The target is the reductase of riboflavin biosynthesis from Halalkalibacterium halodurans, or perhaps one domain of it: MLFPYKSAQRKIAMGLISFMPKEKEIKKLQKTIDLYEKETEWELFLWKVEDDYVAVIGVCHLANGDAELHHLGVNPSFRQEGLGKRLIEEVKRRLEGRLLPTKETRAFFDVCQDD
The binder is an antibody Fv, a VH and a VL domain, and it starts as: VH: QVQLVQSGAEVKKPGSSVKVSCKASGGTLSNYYVSWVRQAPGQGLEWMGGIEVEYGEANYAQKFQGRVTITADESTSTAYMELSSLRSEDTAVYYCARINWLRFSAGMRVWGQGTTVTVSS VL: QSVLTQPPSVSEAPRQRVTISCSGSSSNMGNASINWYQQLPGKAPKLLIYYNSKRPSGVSDRFSGSKSGTSASLAISGLQSEDEADYYCAAADKSLGTIVFGGGTQLTVL

Predicted starting complex, target first:
């Protein structure tokens, strides 16, 4: 189930974001999580299975009502269950506009566009 | 075109409870956080709490913690606010409003018409 | 009790500009998104400004918002008699999932 990020979950959210190639360094991770905590247009969400947070999805809302997909991290133990696609679909379902890929998420996003 | 339709006015005695309903018409509550805001006569707006409808998880303002219970029934697109141990200062208009769950900070865009609760002996 | 401070009332002549202030602390406004609501007599509140300065569709560009640090303001230009209302700022804390209103400001157009 998809939940809004709360600052109490900082450490686990950073861990999930670190599954992305460009988010491996601790200083970069700290800047990324600070961005989601400080900036109004940047929203981070966690996916919970029972008591465990197993995935993270981060977006930046645009002025026209669209949103950019900036982060998607899935715990390796859950990757074969289509969880990345499900996170994208749940965000799309709740947006008034379109969800757009970024350079960092293009590959994930393009795979999820296939039926 | 979505409307939030609230239950009718209530007159209550001190020490009793009140439960106000808020039903979505022409839309859904499933993707929304439903917020409850009250306004005593001649006073300002006061946030009481709210609920993430899909998950049934509620947050409460500290002032109301322990006296307010906010629930939702997703299948009927209805949210509820129950305030217990009523006092005369709980006399107010009670509003529901919804917030897009993905954009919590984007504000309350759709409001109910308000429900007047009068607490008198 | 409100934790955001607004003046209780402001007044200004028709066609002029008025500014309504909203101030808080670093803990409740420093990283918060400020929304503004208009409440006409006997009506439910209406969203005027979100994300500090954005207008929803259908809100006149006579209304503008800004935020700097622990202060925010709503400006209304070209004042009209129908602008007489109560105005509330609100701070939304997405990390806690909470909302706090200011005390409200009664605007009179004289």
């Amino acid at each position: 189930m998809l939940f809004p990020y709360k600052s109490a979950q900082r450490k686990i959210a950073m861990g999930l974001i670190s599954f992305m190639p460009k988010e491996k360094e601790i200083k970069k991770l700290q800047k990324t999580i600070d961005l989601y905590e400080k900036e109004t247009e940047w929203e981070l969400f966690l996916w919970k299975v029972e008591d465990d947070y197993v995935a993270v999805i981060g977006v930046c809302h645009l002025a026209n009502g669209d949103a950019e997909l900036h982060h998607l991290g899935v715990n390796p133990s859950f990757r074969q269950e289509g969880l990345g696609k499900r996170l994208i679909e749940e965000v799309k379902r709740r947006l008034e506009g379109r969800l757009l890929p970024t350079k960092e998420t293009r590959a994930f996003f393009d795979v999820c566009q296939d039926d | 075109q979505v409307q939030l339709v609230q239950s009718g006015a209530e007159v209550k005695k001190p020490g009793s409870s009140v439960k106000v309903s808020c039903k979505a018409s022409g839309g859904t509550l499933s993707n929304y956080y439903v917020s409850w805001v009250r306004q005593a006569p001649g006073q300002g707006l006061e946030w009481m709490g709210g609920i993430e409808v899909e998950y049934g998880e509620a947050n409460y303002a500290q002032k109301f913690q322990g006296r307010v219970t906010i629930t939702a029934d997703e299948s009927t697109s209805t949210a509820y606010m129950e305030l217990s141990s009523l006092r005369s200062e709980d006399t107010a208009v009670y509003y529901c409003a919804r917030i897009n769950w993905l954009r919590f900070s984007a504000g309350m865009r759709v409001w109910g018409q308000g429900t007047t609760v009068t607490v008198s002996s | 009790q409100s934790v955001l401070t607004q003046p209780p009332s402001v007044s200004e002549a028709p066609r002029q500009r008025v500014t309504i202030s909203c101030s808080g602390s670093s803990s409740n406004m420093g990283n918060a998104s400020i929304n503004w609501y208009q409440q006409l007599p006997g009506k439910a509140p209406k969203l005027l400004i979100y994300y500090n300065s954005k207008r929803p569709s259908g809100v006149s560009d006579r209304f503008s918002g800004s935020k700097s640090g622990t202060s925010a303001s709503l400006a209304i230009s070209g004042l009209q008699s129908e602008d007489e209302a109560d105005y509330y700022c609100a701070a939304a804390d997405k990390s806690l999932g909470t909302i706090v209103f200011g005390g409200g400001t009664q605007l009179t157009v004289l």

Residues are numbered sequentially along each chain as shown, not by an antibody scheme. VH and VL mark the binder's residues; all others belong to the target.

The site has two characters. One part is greasy and basic: the strand M1, L2, F3, P4, with F45 beside it and V91, R93, R94 and L95 close by. VH covers this part. Its Y55 and W101 lie on the strand, its L102 packs among F45, V91, R94 and L95, and its E54 pairs with R93 and R94. The other part is polar and largely acidic, running from Y36 to E43, and VL covers it. VL Y51 lies on T40 and E41, while VL K94 forms a salt bridge with E43 and hydrogen bonds to the backbone of Y36, E39 and W42.

Every structure and every binding effect described here is computed; nothing has been measured. Each variant is compared with the incumbent, the best design up to that point.

If VH W101F were made, would you predict a stronger or a weaker binder? W101 sits in CDR-H3 and packs on L2, F3, P4, F45 and R94.

Prediction: Stronger. F101 still packs on L2, P4, F45 and R94, though its contact with F3 goes, as do those of VH Y55 with F3 and VH L102 with V91. Phenylalanine is smaller but still aromatic, so it probably suits this greasy patch with less bulk; the contact list alone would not have foretold a gain. F101 joins the incumbent.

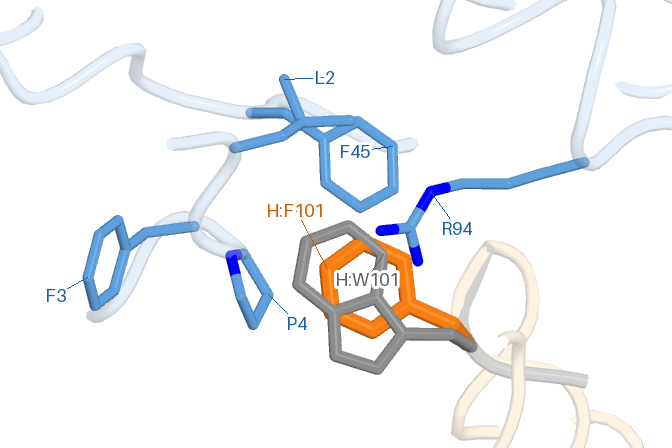
Close-up of VH W101F, with the old side chain in gray, the new one in orange and the target's L2, F3, P4, F45 and R94 in blue. Only one of the repeated predictions is pictured each time, with dashes for its possible hydrogen bonds; the text counts only contacts that most of the models share.

How is the predicted favourability of binding affected by VL N31D? N31 is in CDR-L1, at the rim, with only slight contact to E37 and K38.

Prediction: It is essentially unaffected. D31 lies lightly against K38 and forms no salt bridge with it. A side chain that does so little at the interface probably has little to lose or gain by taking a charge. The incumbent keeps N31.

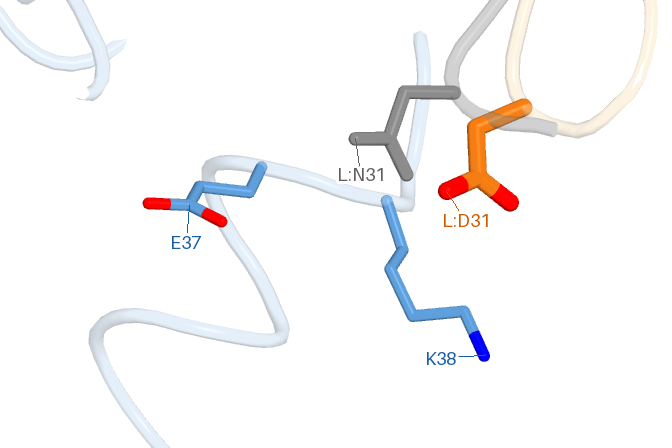
Close-up of VL N31D with the target's E37 and K38.

Good or bad for predicted binding: VH E54I? E54, in CDR-H2, forms salt bridges with R93 and R94, although it also sits near the like-charged E90.

Prediction: Bad, and by a large margin. The model no longer places the variant dependably on the target, so there are no new contacts to compare. The likely reason is charge: isoleucine offers nothing to pair with two arginines. E54 stays.

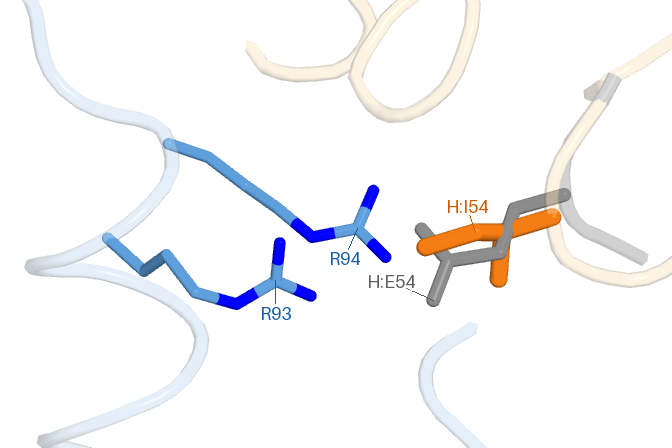
Close-up of VH E54I with the target's R93 and R94.

Would you be so kind as to tell me whether the VL Y51N variant is predicted to bind the target more tightly or more loosely than the incumbent does? Y51 is in CDR-L2 and packs on T40 and E41.

Prediction: Neither; it is expected to bind about as well. N51 still packs on T40 and now hydrogen-bonds to E41, while VH R103 gains a salt bridge with E41. Asparagine is smaller, but its polar group may make up for the lost packing. The incumbent keeps Y51.

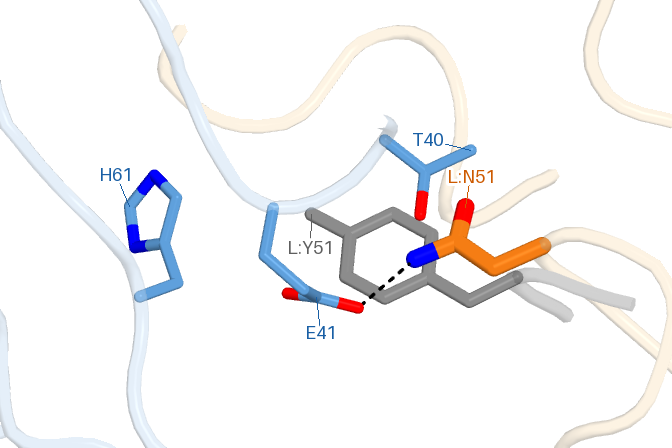
Close-up of VL Y51N with the target's T40, E41 and H61.

If VH N100E were made, would you predict a stronger or a weaker binder? N100 is in CDR-H3 and, in the incumbent, only brushes R94 and E96.

Prediction: Neither; comparable to before. E100 ends up near E96, which carries the same charge. That should be mildly unfavourable, yet no clear penalty appears, perhaps because the position carries little of the binding. N100 stays.

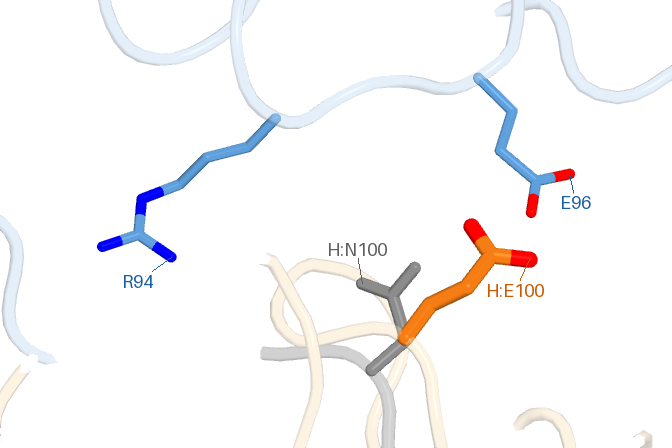
Close-up of VH N100E with the target's R94 and E96.

How is the predicted favourability of binding affected by two substitutions made together, VL K54R and VL S95N? K54, in CDR-L2, has slight contact with E41. S95, in CDR-L3, lies loosely against K6, S7 and E37.

Prediction: It goes up. R54 packs on E41 and A63 and forms a salt bridge with E41. N95 packs on E37, its side chain hydrogen-bonds to E37's backbone, and its own backbone hydrogen-bonds to that of S7. Elsewhere VH L102 regains V91, and VL K94 packs on T40 but gives up its salt bridge with E43. Both new residues engage the target more fully than the old ones, which probably helps, but the pair was never split, so neither can claim the gain. Both join the incumbent.

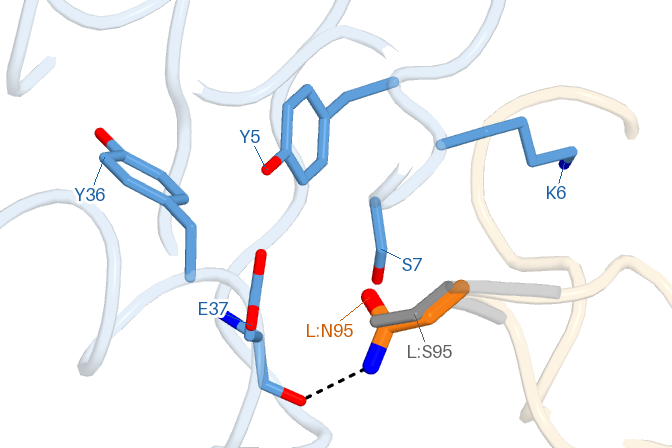
Close-up of VL S95N with the target's Y5, K6, S7, Y36 and E37.

Good or bad for predicted binding: VL Y51L? The tyrosine still packs on T40 and E41, as it did when asparagine was tried in its place.

Prediction: Bad, by a plain margin. L51 packs on T40 but loses E41. VH E57 gains contact with F3, and VH L102 loses V91. Leucine has no polar group to offer E41, whereas asparagine had one, and that may be why the two variants fare differently. Y51 stays.

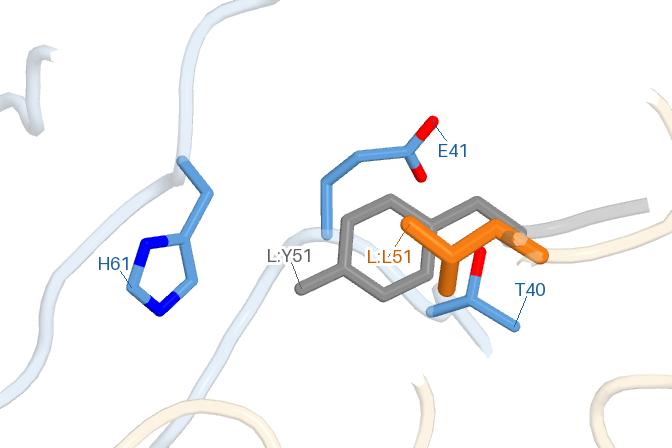
Close-up of VL Y51L with the target's T40, E41 and H61.

Would you be so kind as to tell me whether the VH R103L variant is predicted to bind more tightly or more loosely than the incumbent does? R103 is in CDR-H3 and packs on H61.

Prediction: Much more loosely, unfortunately. The model finds no dependable placement for the variant, so its contacts cannot be read. Leucine takes away a positive charge from a neighbourhood that includes E41 and E43, which may be part of the cause. R103 stays.

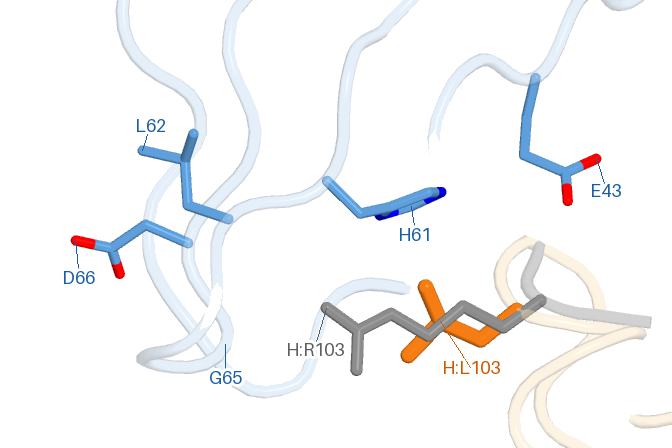
Close-up of VH R103L with the target's E43, H61, L62, G65 and D66.

If VH L102D were made, would you predict a stronger or a weaker binder? L102, at the heart of CDR-H3, packs on F45, V91, R94 and L95, and its backbone hydrogen-bonds to H61.

Prediction: Far weaker. Again no reliable complex is predicted. Aspartate would put a negative charge where leucine had been packing against F45, V91 and L95, and greasy surroundings of that kind are a poor home for a charge. L102 stays.

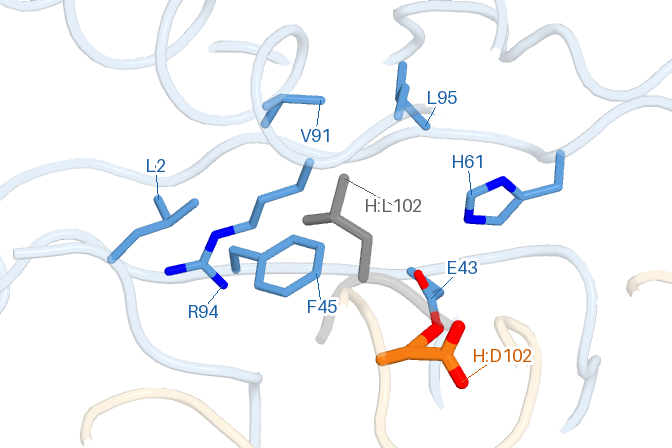
Close-up of VH L102D with the target's L2, E43, F45, H61, V91, R94 and L95.

How is the predicted favourability of binding affected by VH F104G? F104 is in CDR-H3 too, but its only contact with the target is a light one with E43.

Prediction: It goes down sharply, and the predicted complex is lost with it. So slight a contact cannot explain so large a drop. Glycine has no side chain and is more flexible, so F104 may matter chiefly for holding the loop in shape. F104 stays.

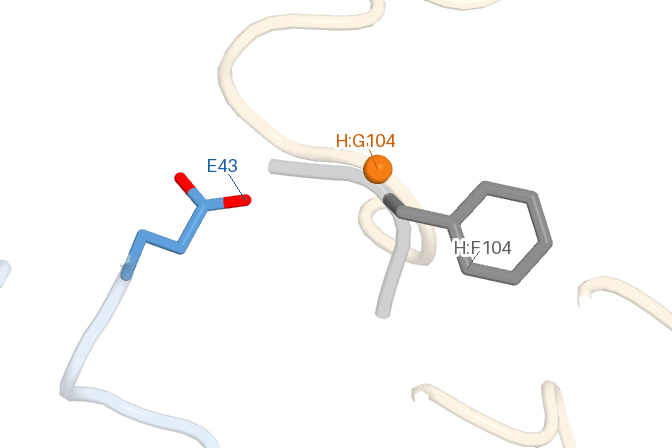
Close-up of VH F104G with the target's E43.

Good or bad for predicted binding: VH S105K? S105 is near the end of CDR-H3 and lies lightly by T40 and E43.

Prediction: Neither good nor bad. K105 packs on T40 but forms no salt bridge with E43. Around it, VH Y32 gains a hydrogen bond to E96 and VL N95 one to the backbone of S7, while VL K94 loses its packing on T40 and its hydrogen bonds to the backbone of Y36 and E39. Gains and losses seem roughly to cancel. S105 stays.

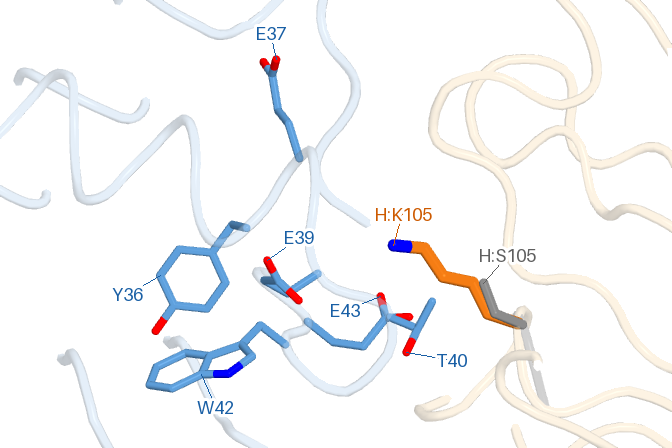
Close-up of VH S105K with the target's Y36, E37, E39, T40, W42 and E43.

Would you be so kind as to tell me whether a variant with both VL N31Y and VL R54L is predicted to bind more tightly or more loosely than the incumbent does? N31 only grazes E37 and K38. R54 packs on E41 and A63 and holds a salt bridge with E41.

Prediction: Far more loosely, unfortunately. No trustworthy placement comes out of the model. Leucine cannot form the salt bridge with E41, which is a plausible part of the damage, but the tyrosine came with it and the two effects cannot be separated. N31 and R54 both stay.

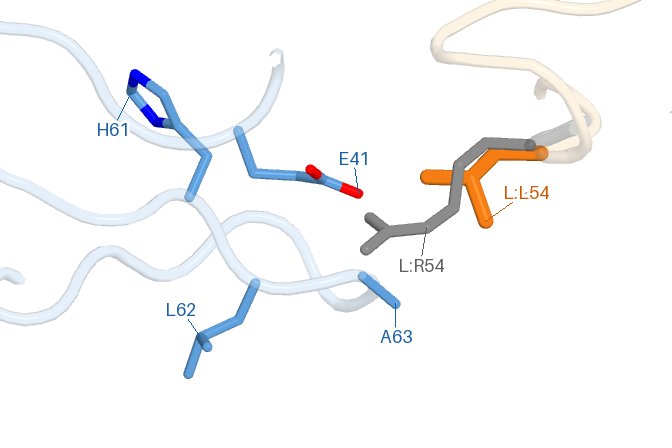
Close-up of VL R54L, the variant laid onto the earlier design's pose, with the target's E41, H61, L62 and A63.

If VH Y55F were made, would you predict a stronger or a weaker binder? Y55, in CDR-H2, packs on M1 and L2, and its side chain hydrogen-bonds to L2's backbone and to R94.

Prediction: Weaker, by a plain margin. F55 packs on M1 alone, though VH F101 picks up F3. The substitution removes just the hydroxyl, and both hydrogen bonds go with it, which probably accounts for the loss. Y55 stays.

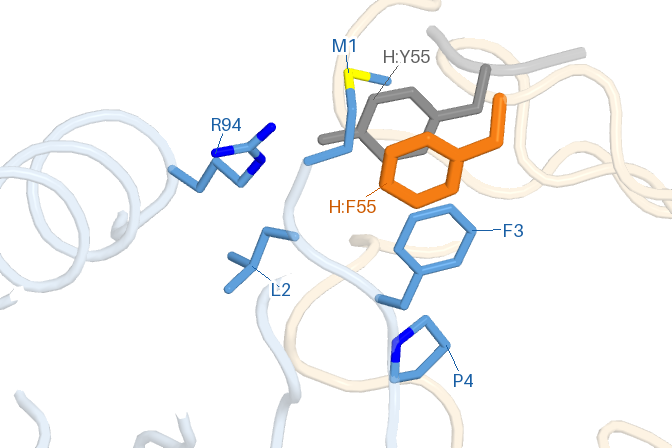
Close-up of VH Y55F with the target's M1, L2, F3, P4 and R94.

How is the predicted favourability of binding affected by VH Y55K? The starting point is the same tyrosine, with its packing on M1 and L2 and its hydrogen bonds to L2's backbone and R94.

Prediction: It goes up by a large margin. K55 packs on M1 and F3 and keeps a hydrogen bond to L2's backbone, but gives up R94. In VL, N95 shifts its hydrogen bonds from E37 towards K6 and S7, and K94 loses T40. Lysine combines a long greasy stem with a polar end, so it can do both jobs where phenylalanine could do only one. That fits the direction of the change, though not fully its size. K55 joins the incumbent.

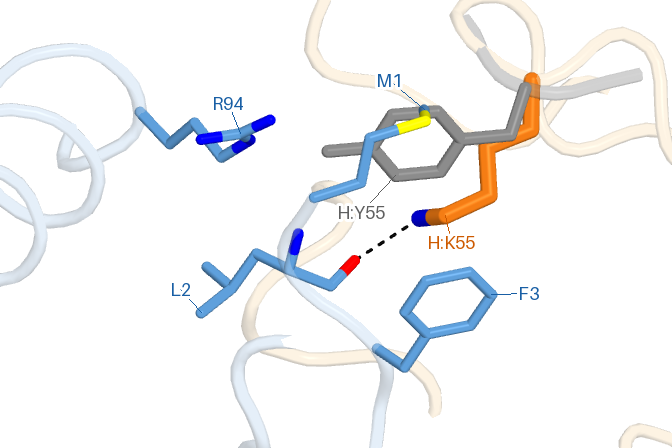
Close-up of VH Y55K with the target's M1, L2, F3 and R94.

Good or bad for predicted binding: VH Y33H together with VH R103K? Y33, in CDR-H1, has a faint contact with P4. R103 packs on H61.

Prediction: Bad, by a large margin. H33 has no steady contact with the target. K103 still packs on H61 and even adds a salt bridge with E96, while VH F101 gains F3 and VL N95 swaps its bonds to K6 and S7 for contacts with E37. These contacts do not explain so heavy a loss, and the pair leaves open which substitution is to blame. Y33 and R103 both stay.

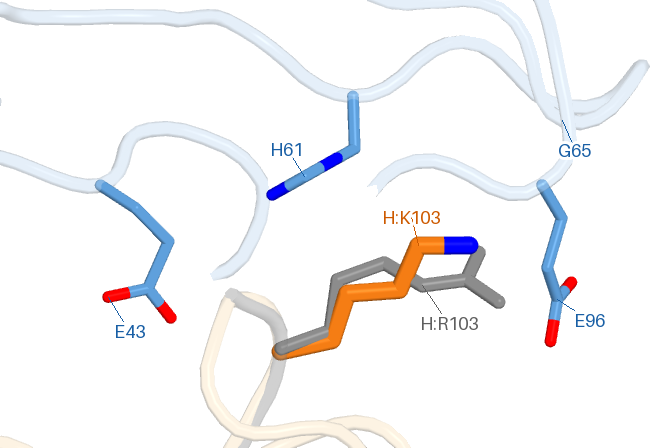
Close-up of VH R103K with the target's E43, H61, G65 and E96.

Would you be so kind as to tell me whether the VH N31S variant is predicted to bind more tightly or more loosely than the incumbent does? N31, in CDR-H1, packs on R94 and hydrogen-bonds to R93, both to its side chain and to its backbone.

Prediction: More tightly than the incumbent. S31 keeps the packing on R94 but has neither hydrogen bond to R93, while VH F101 gains contact with F3. Counting polar contacts would suggest the opposite, so the contacts leave this gain largely unexplained. S31 joins the incumbent.

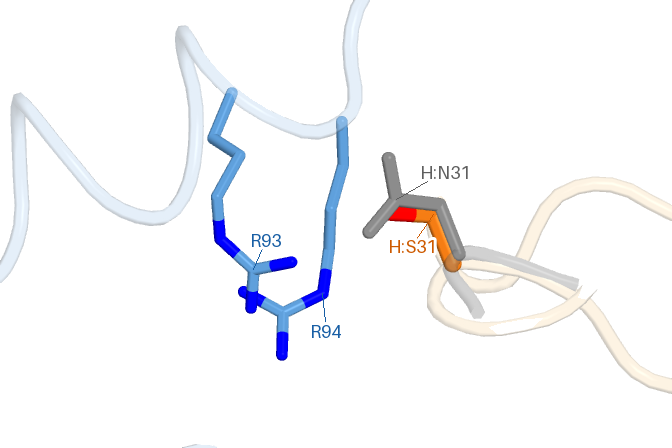
Close-up of VH N31S with the target's R93 and R94.

The best design overall is therefore the last incumbent, carrying VH N31S, Y55K and W101F with VL K54R and S95N. It is predicted to bind far better than the starting design: VH: QVQLVQSGAEVKKPGSSVKVSCKASGGTLSSYYVSWVRQAPGQGLEWMGGIEVEKGEANYAQKFQGRVTITADESTSTAYMELSSLRSEDTAVYYCARINFLRFSAGMRVWGQGTTVTVSS VL: QSVLTQPPSVSEAPRQRVTISCSGSSSNMGNASINWYQQLPGKAPKLLIYYNSRRPSGVSDRFSGSKSGTSASLAISGLQSEDEADYYCAAADKNLGTIVFGGGTQLTVL

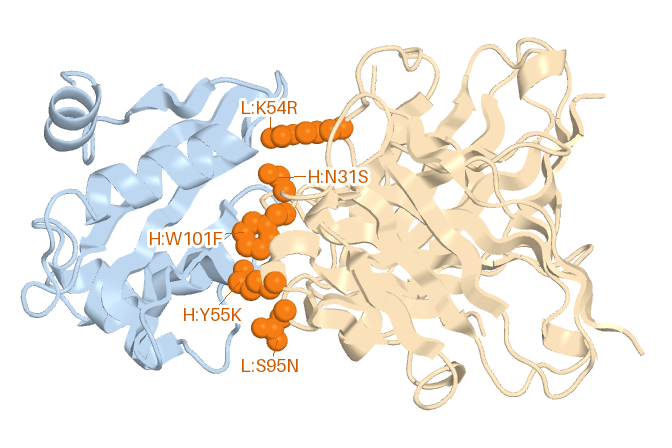
The whole final complex, with the target in pale blue, the binder in pale orange and the side chains that differ from the start shown as orange spheres.

What, then, does this target want from a binder? On the VH side, the predictions favor an acidic residue at 54 to pair with R93 and R94; isoleucine there is ruinous. At 55 they favor a side chain that both packs on the M1 to F3 strand and hydrogen-bonds to L2's backbone: lysine does best, tyrosine is serviceable, and phenylalanine, which only packs, falls behind. At 101 an aromatic suits the greasy patch, with phenylalanine preferred to tryptophan. At 102 leucine belongs among F45, V91 and L95, and a negative charge should be kept out. Arginine at 103 is best left alone: leucine fails badly, and lysine fails in company with Y33H, so its own share is uncertain. F104 also deserves to be kept, though it hardly meets the target. At 31, serine is preferred to asparagine for reasons the contacts do not show.

On the VL side, the predictions favor side chains that answer E41. At 51, tyrosine and asparagine serve about equally, while leucine, which loses E41, does worse. Arginine at 54 and asparagine at 95 came in together with a gain, and losing that arginine coincided with a collapse, but another substitution was present each time, so their separate worth remains likely rather than shown. VL K94 reaches E43 and the nearby backbone in the final model, but it was never varied.

Some positions at the edge seem tolerant: VL N31D, VH N100E and VH S105K change little. A new charge there gains nothing unless it finds a partner. The larger predicted gains and losses come mostly from the VH residues facing the strand and the two arginines, so that is where care is best spent.